Target: DUF6683 family protein from Brevundimonas diminuta (possibly one domain of it).

Target sequence: MDARSVSVADFIERTAGREAAERTRSAFQSGDPIASWAGIVREDGLRTGDLADAMAAYWILNWIMANQGDNNRTQALAVRDQVRGVIGGSPAVARLGDAGRQEMAEVLMLNFLVQQATYVDAMQRGDQAMMRRLGDAAVARFRNEMGVDLRRLQLTDAGLVSAS

Starting binder, a 70-residue minibinder: MISKEKAAKWVDNFLEDVKKMAEDPEKAVEDMVDEYVDDDEDGDEERKKLRKMFIPLVYLMYLKLKRMLK

Predicted structure:
């Protein structure tokens, strides 16, 4: 257990109580969530030290949930390249600095883990209602945050592009 | 289509949404659970399972967000 996970557990105890803090200690003793993310995306060639990689994984997961789809390595790296263009033009990202960009990347990785774990669990149980709710949530999320309909996009060797 | 303008808007909106999560991480956990689980009779066990999964991740996100926003 590293010092970071002890600090988080102490924080949770002050704000949410001992039972929540014990669950947090147990979760960190069982594994590092950033390492878990890295394992999930290793075949796609995405890396933990890169904001574009974290954003690409997050965009792809939401597209997968919206369309009950899948991706390959070429497609994942194409979306990463697509995202690098966005990062380069974003004043908000520029203001974060290197440390802030890494923290943003790790927040995206944790958001990915929440959504991915829920989706995989629903799929393994055959819970079609939950899979539809996760997909509808992804569509609503990207409609609100980006103004795009994930169900009108295709995941291609050139990245996420309009289906029509 | 994903234009540069729409993708930049996504970044701004994502950062605003995470700021709201940092204001109340307990509410963020419950909102995520509520988004994914029916309020049907069988939902209580699924809610409990999701809370156990989400709480440590959401609080870790909260600590990272406080660092990022400073």
């Amino acid at each position: 257990m590293d010092a970071r996970s002890v600090s988080v557990a102490d924080f949770i105890e002050r704000t949410a109580g001992r039972e929540a803090a014990e669950r947090t200690r147990s979760a960190f003793q069982s594994g590092d969530p950033i390492a878990s993310w890295a394992g999930i995306v290793r075949e796609d060639g995405l890396r933990t030290g890169d904001l574009a990689d974290a954003m690409a994984a997050y965009w792809i997961l939401n597209w997968i949930m919206a369309n009950q789809g899948d991706n390959n390595r070429t497609q994942a790296l194409a979306v990463r390249d697509q995202v690098r263009g966005v990062i380069g033009g974003s004043p908000a990202v520029a203001r974060l600095g290197d440390a802030g960009r890494q923290e943003m990347a790790e927040v995206l990785m944790l958001n990915f883990l929440v959504q991915q774990a829920t989706y995989v669990d629903a799929m393994q149980r055959g819970d079609q209602a939950m899979m539809r709710r996760l997909g509808d949530a992804a569509v609503a999320r990207f409609r609100n945050e980006m103004g795009v309909d994930l169900r009108r996009l295709q995941l291609t060797d050139a990245g996420l592009v309009s289906a029509s | 289509m994903i234009s540069k303008e729409k993708a930049a808007k996504w970044v701004d909106n994502f950062l605003e949404d995470v700021k709201k999560m940092a204001e109340d991480p307990e509410k963020a956990v419950e909102d995520m659970v509520d988004e994914y689980v029916d309020d049907d009779e069988d939902g209580d066990e699924e809610r409990k399972k999701l809370r156990k999964m989400f709480i440590p991740l959401v609080y870790l996100m909260y600590l990272k967000l406080k660092r990022m926003l400073k």

Nothing here has been measured in a lab: the structures are computed, and each edit's effect is judged by how a structure prediction model rates the resulting interface.

## Round 1

The first edit is p.Leu15Ile, in the binder's first helix. If p.Leu15Ile is applied to the binder, predicted binding will stay flat, so the starting design remains the working design.

In the starting design, Leu15 packs against the target's Met104. Ile15 gives up that contact and only grazes the target's Ala92. Elsewhere, the binder's Met68 picks up a contact with the target's Gly100. The two side chains are the same size and equally nonpolar, which may be why the exchange costs so little.

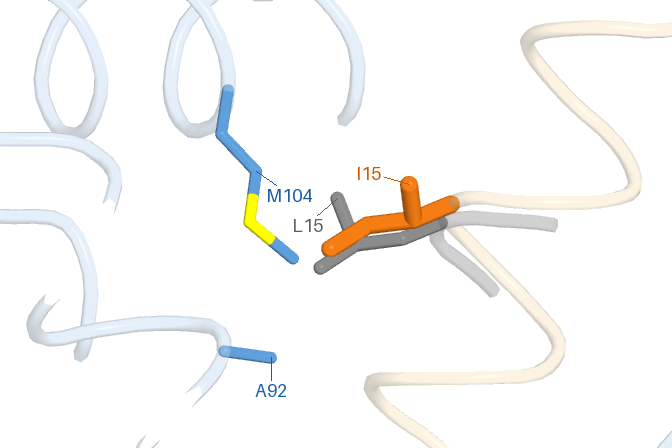
Close-up of p.Leu15Ile beside the target's Ala92 and Met104, with the old side chain in gray, the new one in orange and the target's residues in blue. The close-ups each come from a single predicted structure, whose polar contacts are dashed; a bond that most other predictions lack is treated as absent in the text.

## Round 2

This round combines p.Met1Gly + p.Trp10Phe. The first edit is in the loop at the start of the binder, the second early in helix 1. Together, within the binding region of the binder, they are predicted to favor binding to the target. Both are carried forward into the working design.

Trp10 sits among the target's Met55, Tyr58, Trp59, Leu108, Phe142, Glu145 and Met146. Phe10 touches all seven of them and keeps the backbone-to-backbone hydrogen bond with Glu145. What disappears is a separate hydrogen bond from Trp10 to Glu145. At position 1, the backbone hydrogen bond to the target's Ser162 is the same with glycine as with methionine.

A plausible reading is that this largely nonpolar, aromatic pocket is well served by a smaller aromatic ring. The two edits arrive together, though, so the gain can't be assigned to either one.

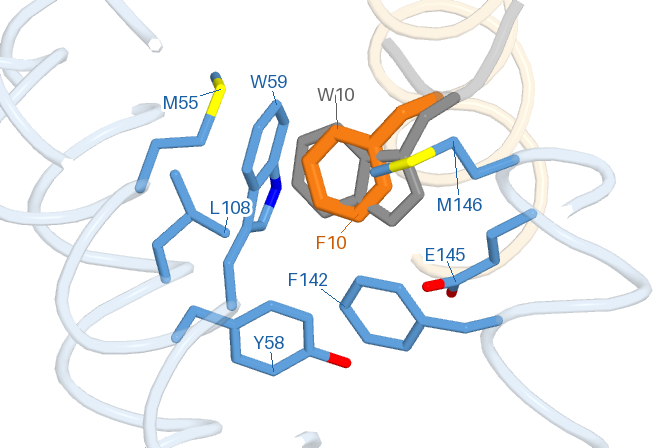
Close-up of p.Trp10Phe among the target's Met55, Tyr58, Trp59, Leu108, Phe142, Glu145 and Met146.

## Round 3

Three edits in the binder's third helix come together: p.Phe54Tyr + p.Ile55Thr + p.Leu57Tyr. For this binder, the combination is predicted to help binding, and all three edits join the working design.

Phe54 packs against the target's Val114. Tyr54 keeps that contact and adds a hydrogen bond to the target's Thr118. Leu57 also rests on Val114, while Tyr57 spreads over Phe28, Leu110, Leu113 and Val114. Position 55 matters less to the contacts: isoleucine has no steady partner there, and Thr55 merely brushes the target's Arg23.

There are losses too, since the binder's Phe14 lets go of the target's Tyr58 and Asn111. Tyrosine offers both an aromatic face and a polar hydroxyl, which probably suits a surface where nonpolar residues lie next to a threonine. How much each edit contributes is unknown.

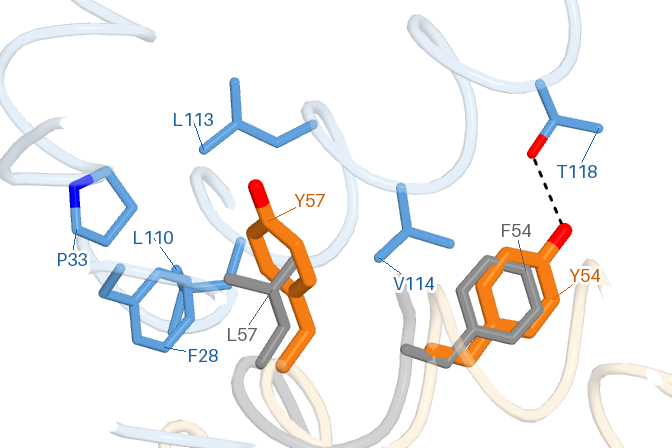
Close-up of p.Phe54Tyr and p.Leu57Tyr near the target's Phe28, Pro33, Leu110, Leu113, Val114 and Thr118.

## Round 4

The next edit, p.Val18Met, lies further along helix 1. It likely makes the binder, relative to the working design, a tighter one by prediction, and it is carried forward.

Val18 barely reaches the target's Val107, whereas Met18 packs against it properly. The neighboring Phe14 regains the target's Asn111 but loses Met104, and the binder's Tyr62 loses its contact with the target's Phe11. Because this edit is made alone, the predicted gain belongs to it. The likely reason is length: methionine extends further than valine and can cover a nonpolar neighbor that valine only skims.

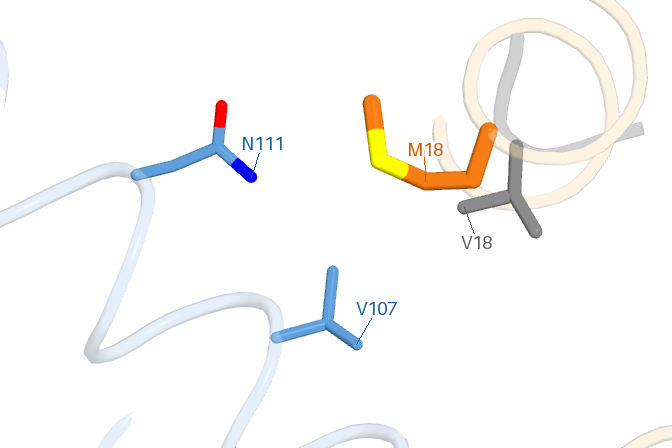
Close-up of p.Val18Met beside the target's Val107 and Asn111.

## Round 5

Now p.Ala8Lys, near the start of helix 1. Binding with p.Ala8Lys is predicted to hold, and the working design keeps its alanine.

Ala8 has no steady contact with the target at this stage. Lys8 is much longer and charged, yet it does no more than brush the target's Pro91. With so little changed at the interface, a flat prediction is unsurprising.

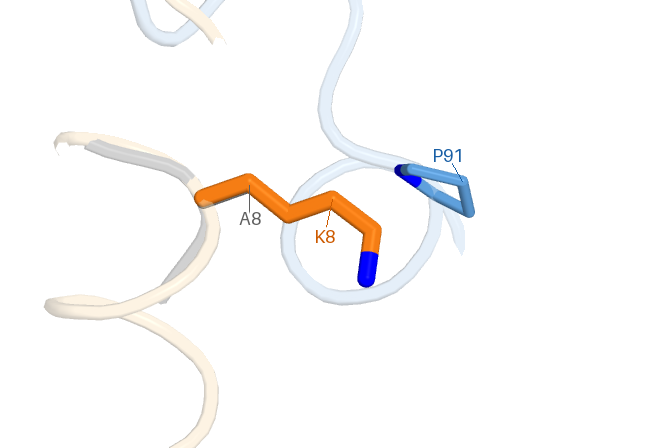
Close-up of p.Ala8Lys near the target's Pro91.

## Round 6

This round tests p.Tyr62Lys, in helix 3. If p.Tyr62Lys is applied to the binder, predicted binding will go up, and Lys62 enters the working design.

Tyr62 only skims the target's Thr15. Lys62 packs against the target's Phe11 instead. Other contacts shift in both directions: the binder's Phe14 gains Glu145 and Met18 gains Asn111, while Met32 lets go of Val114, Tyr36 loses Met130, and Glu35 gives up its salt bridge with Arg141.

Perhaps the carbon chain of lysine can lie along Phe11 while its charged end stays in water. That is a tentative explanation, because the contacts gained and lost don't clearly add up to an improvement.

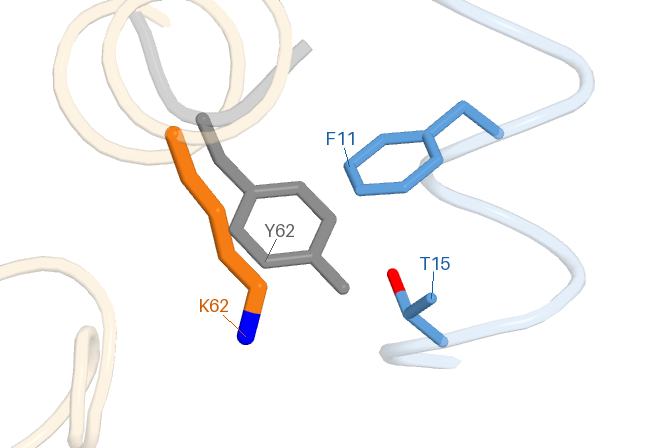
Close-up of p.Tyr62Lys near the target's Phe11 and Thr15.

## Round 7

Position 15 comes up again, this time with p.Leu15Arg. Within the binding region of the binder, p.Leu15Arg is predicted to disfavor binding to the target, so Leu15 stays.

Leu15 packs against the target's Met104, while Arg15 loses that contact and just touches Leu96. The surroundings rearrange. The binder's Asp12 forms a salt bridge with the target's Arg95, and Phe14 takes up Met104 but drops Tyr58 and Glu145.

The comparison with round 1 is useful. Isoleucine also loses Met104, and there the prediction stays flat. So the missing contact alone is a poor explanation, and the more likely problem is placing a charge where a nonpolar side chain sits well.

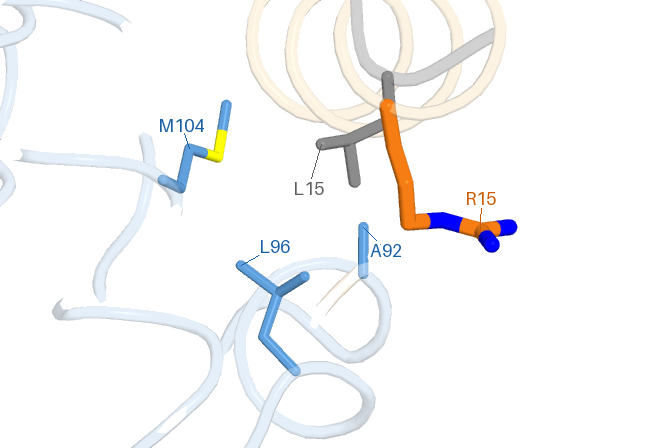
Close-up of p.Leu15Arg near the target's Ala92, Leu96 and Met104.

## Round 8

Three edits are made at once: p.Ala8Tyr + p.Asp34Asn + p.Glu35Gln, the first in helix 1 and the others in helix 2. Together they are predicted to have a neutral influence on binding to the target, and none is kept.

In the current working design, Ala8 packs against the target's Ser90. Tyr8 covers more ground, touching Ile87, Gly89, Ser90 and Pro91. Asn34 loses the faint contact Asp34 had with the target's Arg133. Gln35 still rests on Ala137, but the backbone hydrogen bond from position 35 to Arg133 is gone. The extra contact at position 8 may be offset by what is lost in helix 2, although the bundle can't show this.

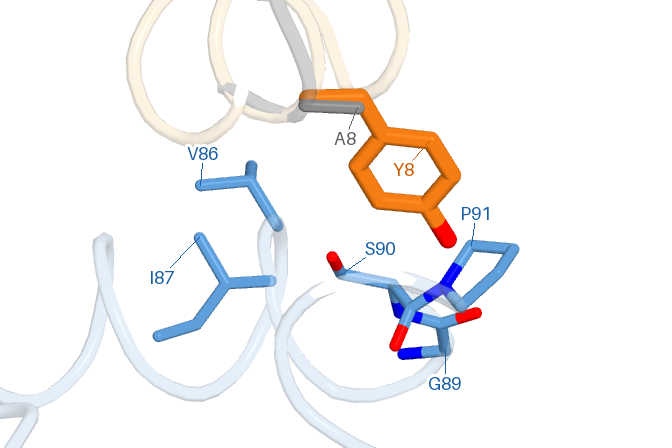
Close-up of p.Ala8Tyr near the target's Val86, Ile87, Gly89, Ser90 and Pro91.

## Round 9

The edit p.Leu65Val is in helix 3. It likely makes the binder, relative to the working design, neither tighter nor looser by prediction. Leu65 stays.

Both side chains barely touch the target's Val107. Around them, the binder's Met32 gains Val114, Met61 gains Val107, and Glu35 recovers its salt bridge with Arg141, while Phe14 loses Glu145. Swapping one nonpolar side chain for a slightly smaller one at a lightly used position probably has little to act on.

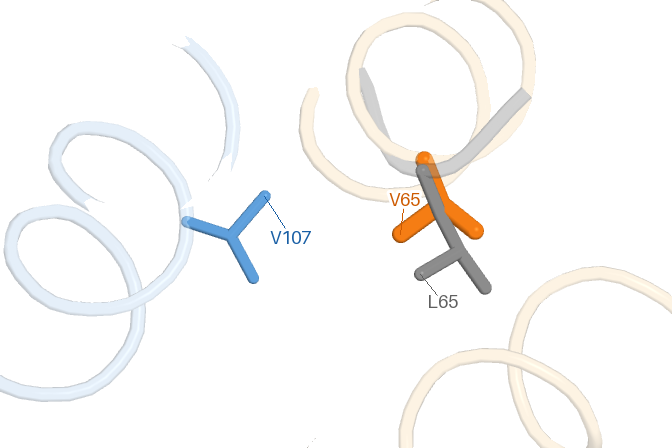
Close-up of p.Leu65Val beside the target's Val107.

## Round 10

Here the edit is p.Lys9Tyr, in helix 1. Binding with p.Lys9Tyr is predicted to hold, and Lys9 remains in the working design.

Lys9 lightly touches the target's Asn144, Glu145, Met146 and Gly147. Tyr9 makes firmer contact with two of them, Glu145 and Met146, and the side chain of the binder's Lys6 gains a hydrogen bond to the backbone of Gly147. These look like gains, yet the prediction doesn't move, and the contacts don't explain why.

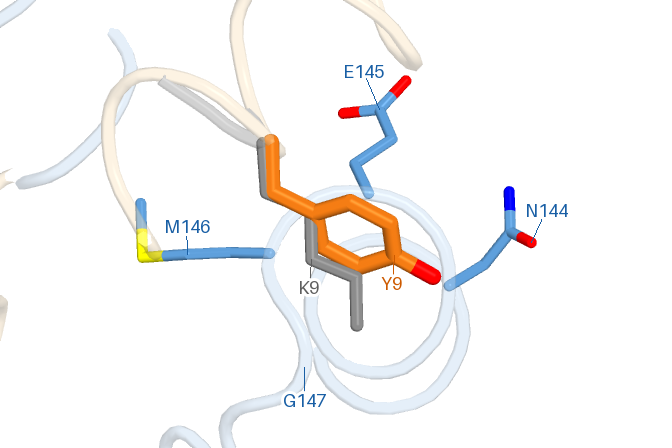
Close-up of p.Lys9Tyr near the target's Asn144, Glu145, Met146 and Gly147.

## Round 11

The working design's Met18 is now replaced: p.Met18Glu. If p.Met18Glu is applied to the binder, predicted binding will stay flat, and methionine is retained.

Met18 packs against the target's Val107 and Asn111. Glu18 still lies against Val107 and exchanges its packing on Asn111 for a hydrogen bond. Asparagine is polar, so it can plausibly accommodate a polar partner as readily as a nonpolar one.

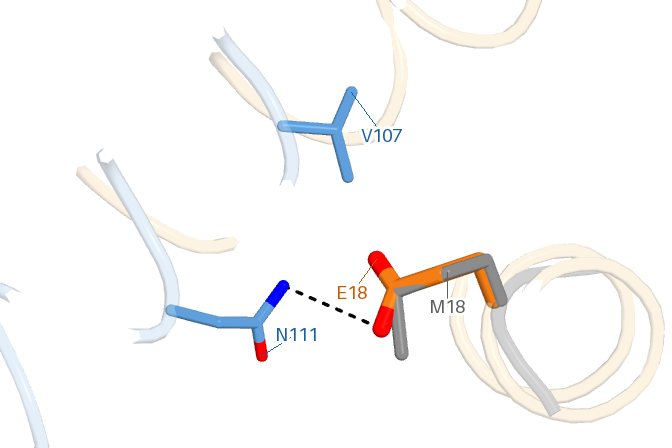
Close-up of p.Met18Glu beside the target's Val107 and Asn111.

## Round 12

Two edits in the helix 3 region are paired: p.Tyr54Val + p.Pro56Asp. Within the binding region of the binder, the pair is predicted to disfavor binding to the target, so Tyr54 and Pro56 stay.

Tyr54 packs on the target's Val114 and hydrogen-bonds to Thr118. Val54 loses the hydrogen bond and only grazes Val114. Pro56 sits against Thr24, Ala27 and Phe28, but Asp56 leaves all three and packs against the target's Arg4. Helix 2 shifts as well: the binder's Glu35 and Tyr36 both lose Ala137, though Glu35 gains a salt bridge with Arg141.

The likeliest reason is the loss of well-matched contact at both positions. Which edit does more harm can't be told.

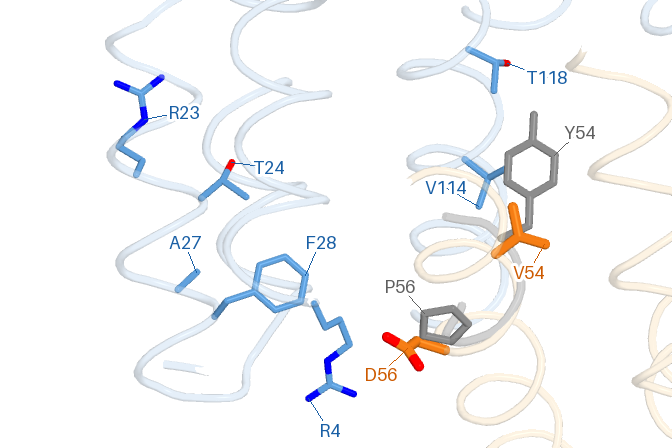
Close-up of p.Tyr54Val and p.Pro56Asp near the target's Arg4, Arg23, Thr24, Ala27, Phe28, Val114 and Thr118.

## Round 13

This round brings p.Lys6Phe + p.Phe10His + p.Asp38Glu, two edits in helix 1 and one in a loop. For this binder, the set is predicted to hinder binding, and none of it is carried forward.

Phe10 is the residue surrounded by seven target side chains. His10 loses two of them, Leu108 and Phe142, along with the backbone hydrogen bond to Glu145, and gains hydrogen bonds to Trp59 and Glu145. Phe6 moves from the target's Val148 to Met146. Glu38 keeps the salt bridge with Arg133 but packs less closely on it.

Histidine is more polar than phenylalanine, so it may fit this greasy pocket less well. With three edits together, that remains a suspicion.

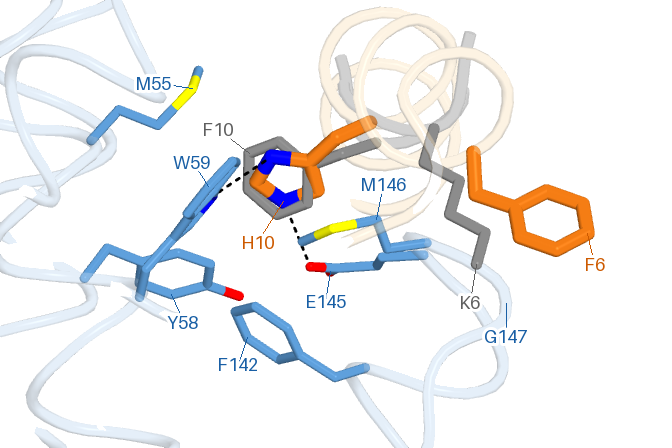
Close-up of p.Lys6Phe and p.Phe10His near the target's Met55, Tyr58, Trp59, Phe142, Glu145, Met146 and Gly147.

## Round 14

The three edits are p.Ala7Ile + p.Lys9Val in helix 1, and p.Leu50Ile in helix 3. The combination likely makes the binder, relative to the working design, a looser one by prediction. The working design is unchanged.

Ala7 packs on the target's Val86, and Ile7 adds Trp59. Val9 packs on Met146, where Lys9 only brushes it and its neighbors. At position 50, leucine's faint touch on Thr118 becomes isoleucine's faint touch on Met130. The binder's Met61 even gains Val107.

On contacts alone this should look no worse, so they don't account for the drop, and the culprit among the three is unknown.

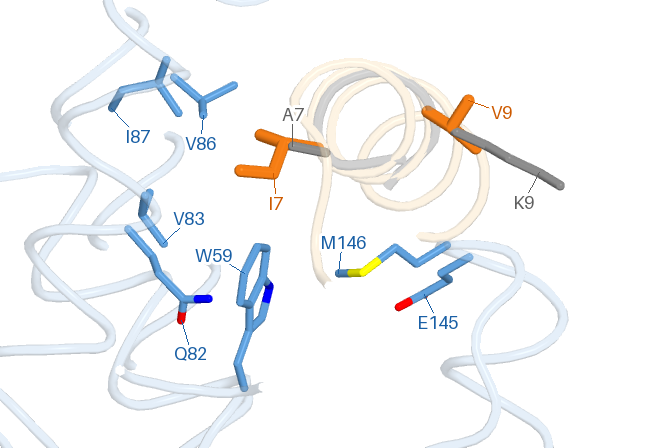
Close-up of p.Ala7Ile and p.Lys9Val near the target's Trp59, Gln82, Val83, Val86, Ile87, Glu145 and Met146.

## Round 15

Positions 54 and 56 return with p.Tyr54Lys + p.Pro56Gly. Binding with p.Tyr54Lys + p.Pro56Gly is predicted to worsen by a large margin, and neither edit is kept.

Lys54 still hydrogen-bonds to the target's Thr118, but it packs on Ala117 instead of Val114. Gly56 has no side chain to offer and barely touches Ala27 and Phe28, where Pro56 packs firmly. Further off, the binder's Glu35 and Tyr36 lose Ala137, and Asp38 loses its salt bridge with Arg133.

Since the hydrogen bond to Thr118 survives, it evidently isn't enough by itself. The lost nonpolar contact is a likely cause, with the blame again shared between two edits.

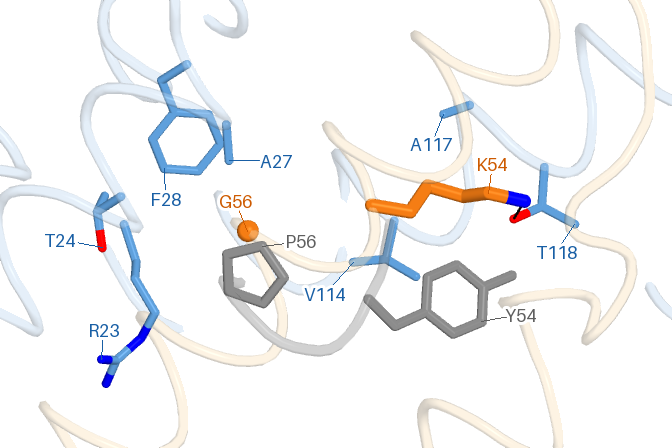
Close-up of p.Tyr54Lys and p.Pro56Gly near the target's Arg23, Thr24, Ala27, Phe28, Val114, Ala117 and Thr118.

## Round 16

Next come p.Val11Met + p.Met18Asn in helix 1, with p.Arg67Asn in helix 3. If all three are applied to the binder, predicted binding will stay flat, and the working design stands.

Val11 packs on the target's Ile87, Val93 and Met104, and Met11 adds Met55. Asn18 gives up Val107 but hydrogen-bonds to Asn111. Asn67 still packs on Glu103, as Arg67 does. A gain at position 11 may be balancing a loss at position 18, but the bundle leaves this open.

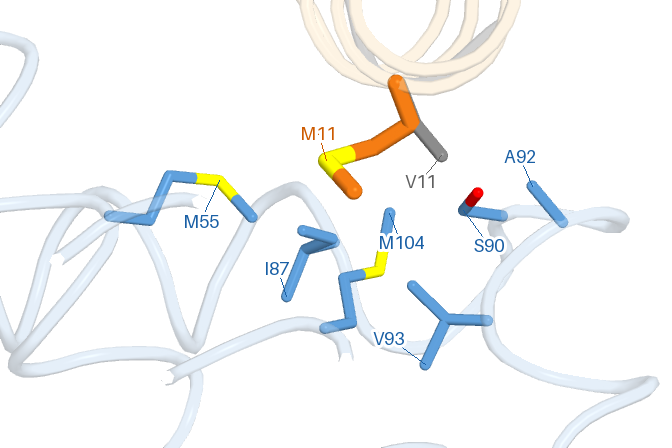
Close-up of p.Val11Met near the target's Met55, Ile87, Ser90, Ala92, Val93 and Met104.

## Round 17

The edit is p.Asp38Glu, alone this time. Within the binding region of the binder, it is predicted to have a neutral influence on binding to the target. Asp38 stays.

Asp38 packs on the target's Arg133 and forms a salt bridge with it, while Glu38 barely touches it. The binder's Val11 gains a contact with Ser90. Losing the salt bridge costs nothing in the prediction, so this charge pair probably contributes little here. The result also suggests that p.Asp38Glu isn't the main source of the drop in round 13.

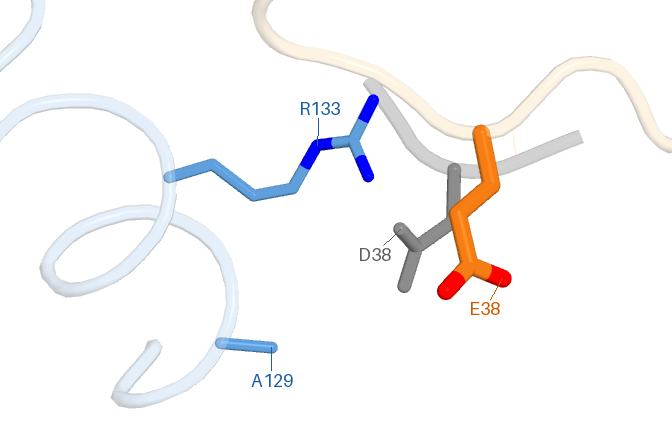
Close-up of p.Asp38Glu near the target's Ala129 and Arg133.

## The final design

The best design overall is the one that stands after round 6. It carries p.Met1Gly + p.Trp10Phe + p.Val18Met + p.Phe54Tyr + p.Ile55Thr + p.Leu57Tyr + p.Tyr62Lys, and it is predicted to bind far better than the starting design.

Final binder: GISKEKAAKFVDNFLEDMKKMAEDPEKAVEDMVDEYVDDDEDGDEERKKLRKMYTPYVYLMKLKLKRMLK

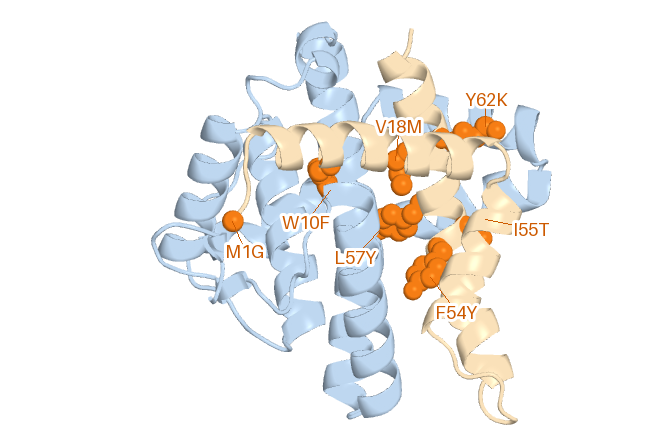
The whole final complex, with the target in pale blue, the binder in pale orange and the side chains that differ from the start as orange spheres.

## What this target wants from a binder

The predictions favor a mostly nonpolar interface carried by helices 1 and 3 of the binder.

In helix 1, position 10 favors an aromatic, nonpolar side chain for the pocket around the target's Trp59 and Phe142. Phenylalanine serves well there, and histidine is suspect, though both were tried only alongside other edits. Position 15 accepts leucine or isoleucine but not arginine. Position 18 gains from methionine over valine; glutamate does equally well, and asparagine is tolerated within a bundle.

In helix 3, tyrosines at positions 54 and 57 belong to a favorable set, reaching Val114, Thr118 and the nonpolar residues around Phe28. Keep Tyr54 and Pro56 together: both attempts to replace the pair are predicted to hurt, and lysine with glycine hurts most. At position 62, lysine is favored over tyrosine beside Phe11.

Some positions leave room for choice. Position 8 takes alanine or lysine, position 65 leucine or valine, and position 38 aspartate or glutamate. Position 9 accepts tyrosine, but valine there came with a bundle that did worse.

Above all, avoid putting a charge in a nonpolar contact, as at position 15, or trimming the contacts at positions 54 and 56. And don't simply count contacts: in rounds 10 and 14, added contacts bring no predicted gain.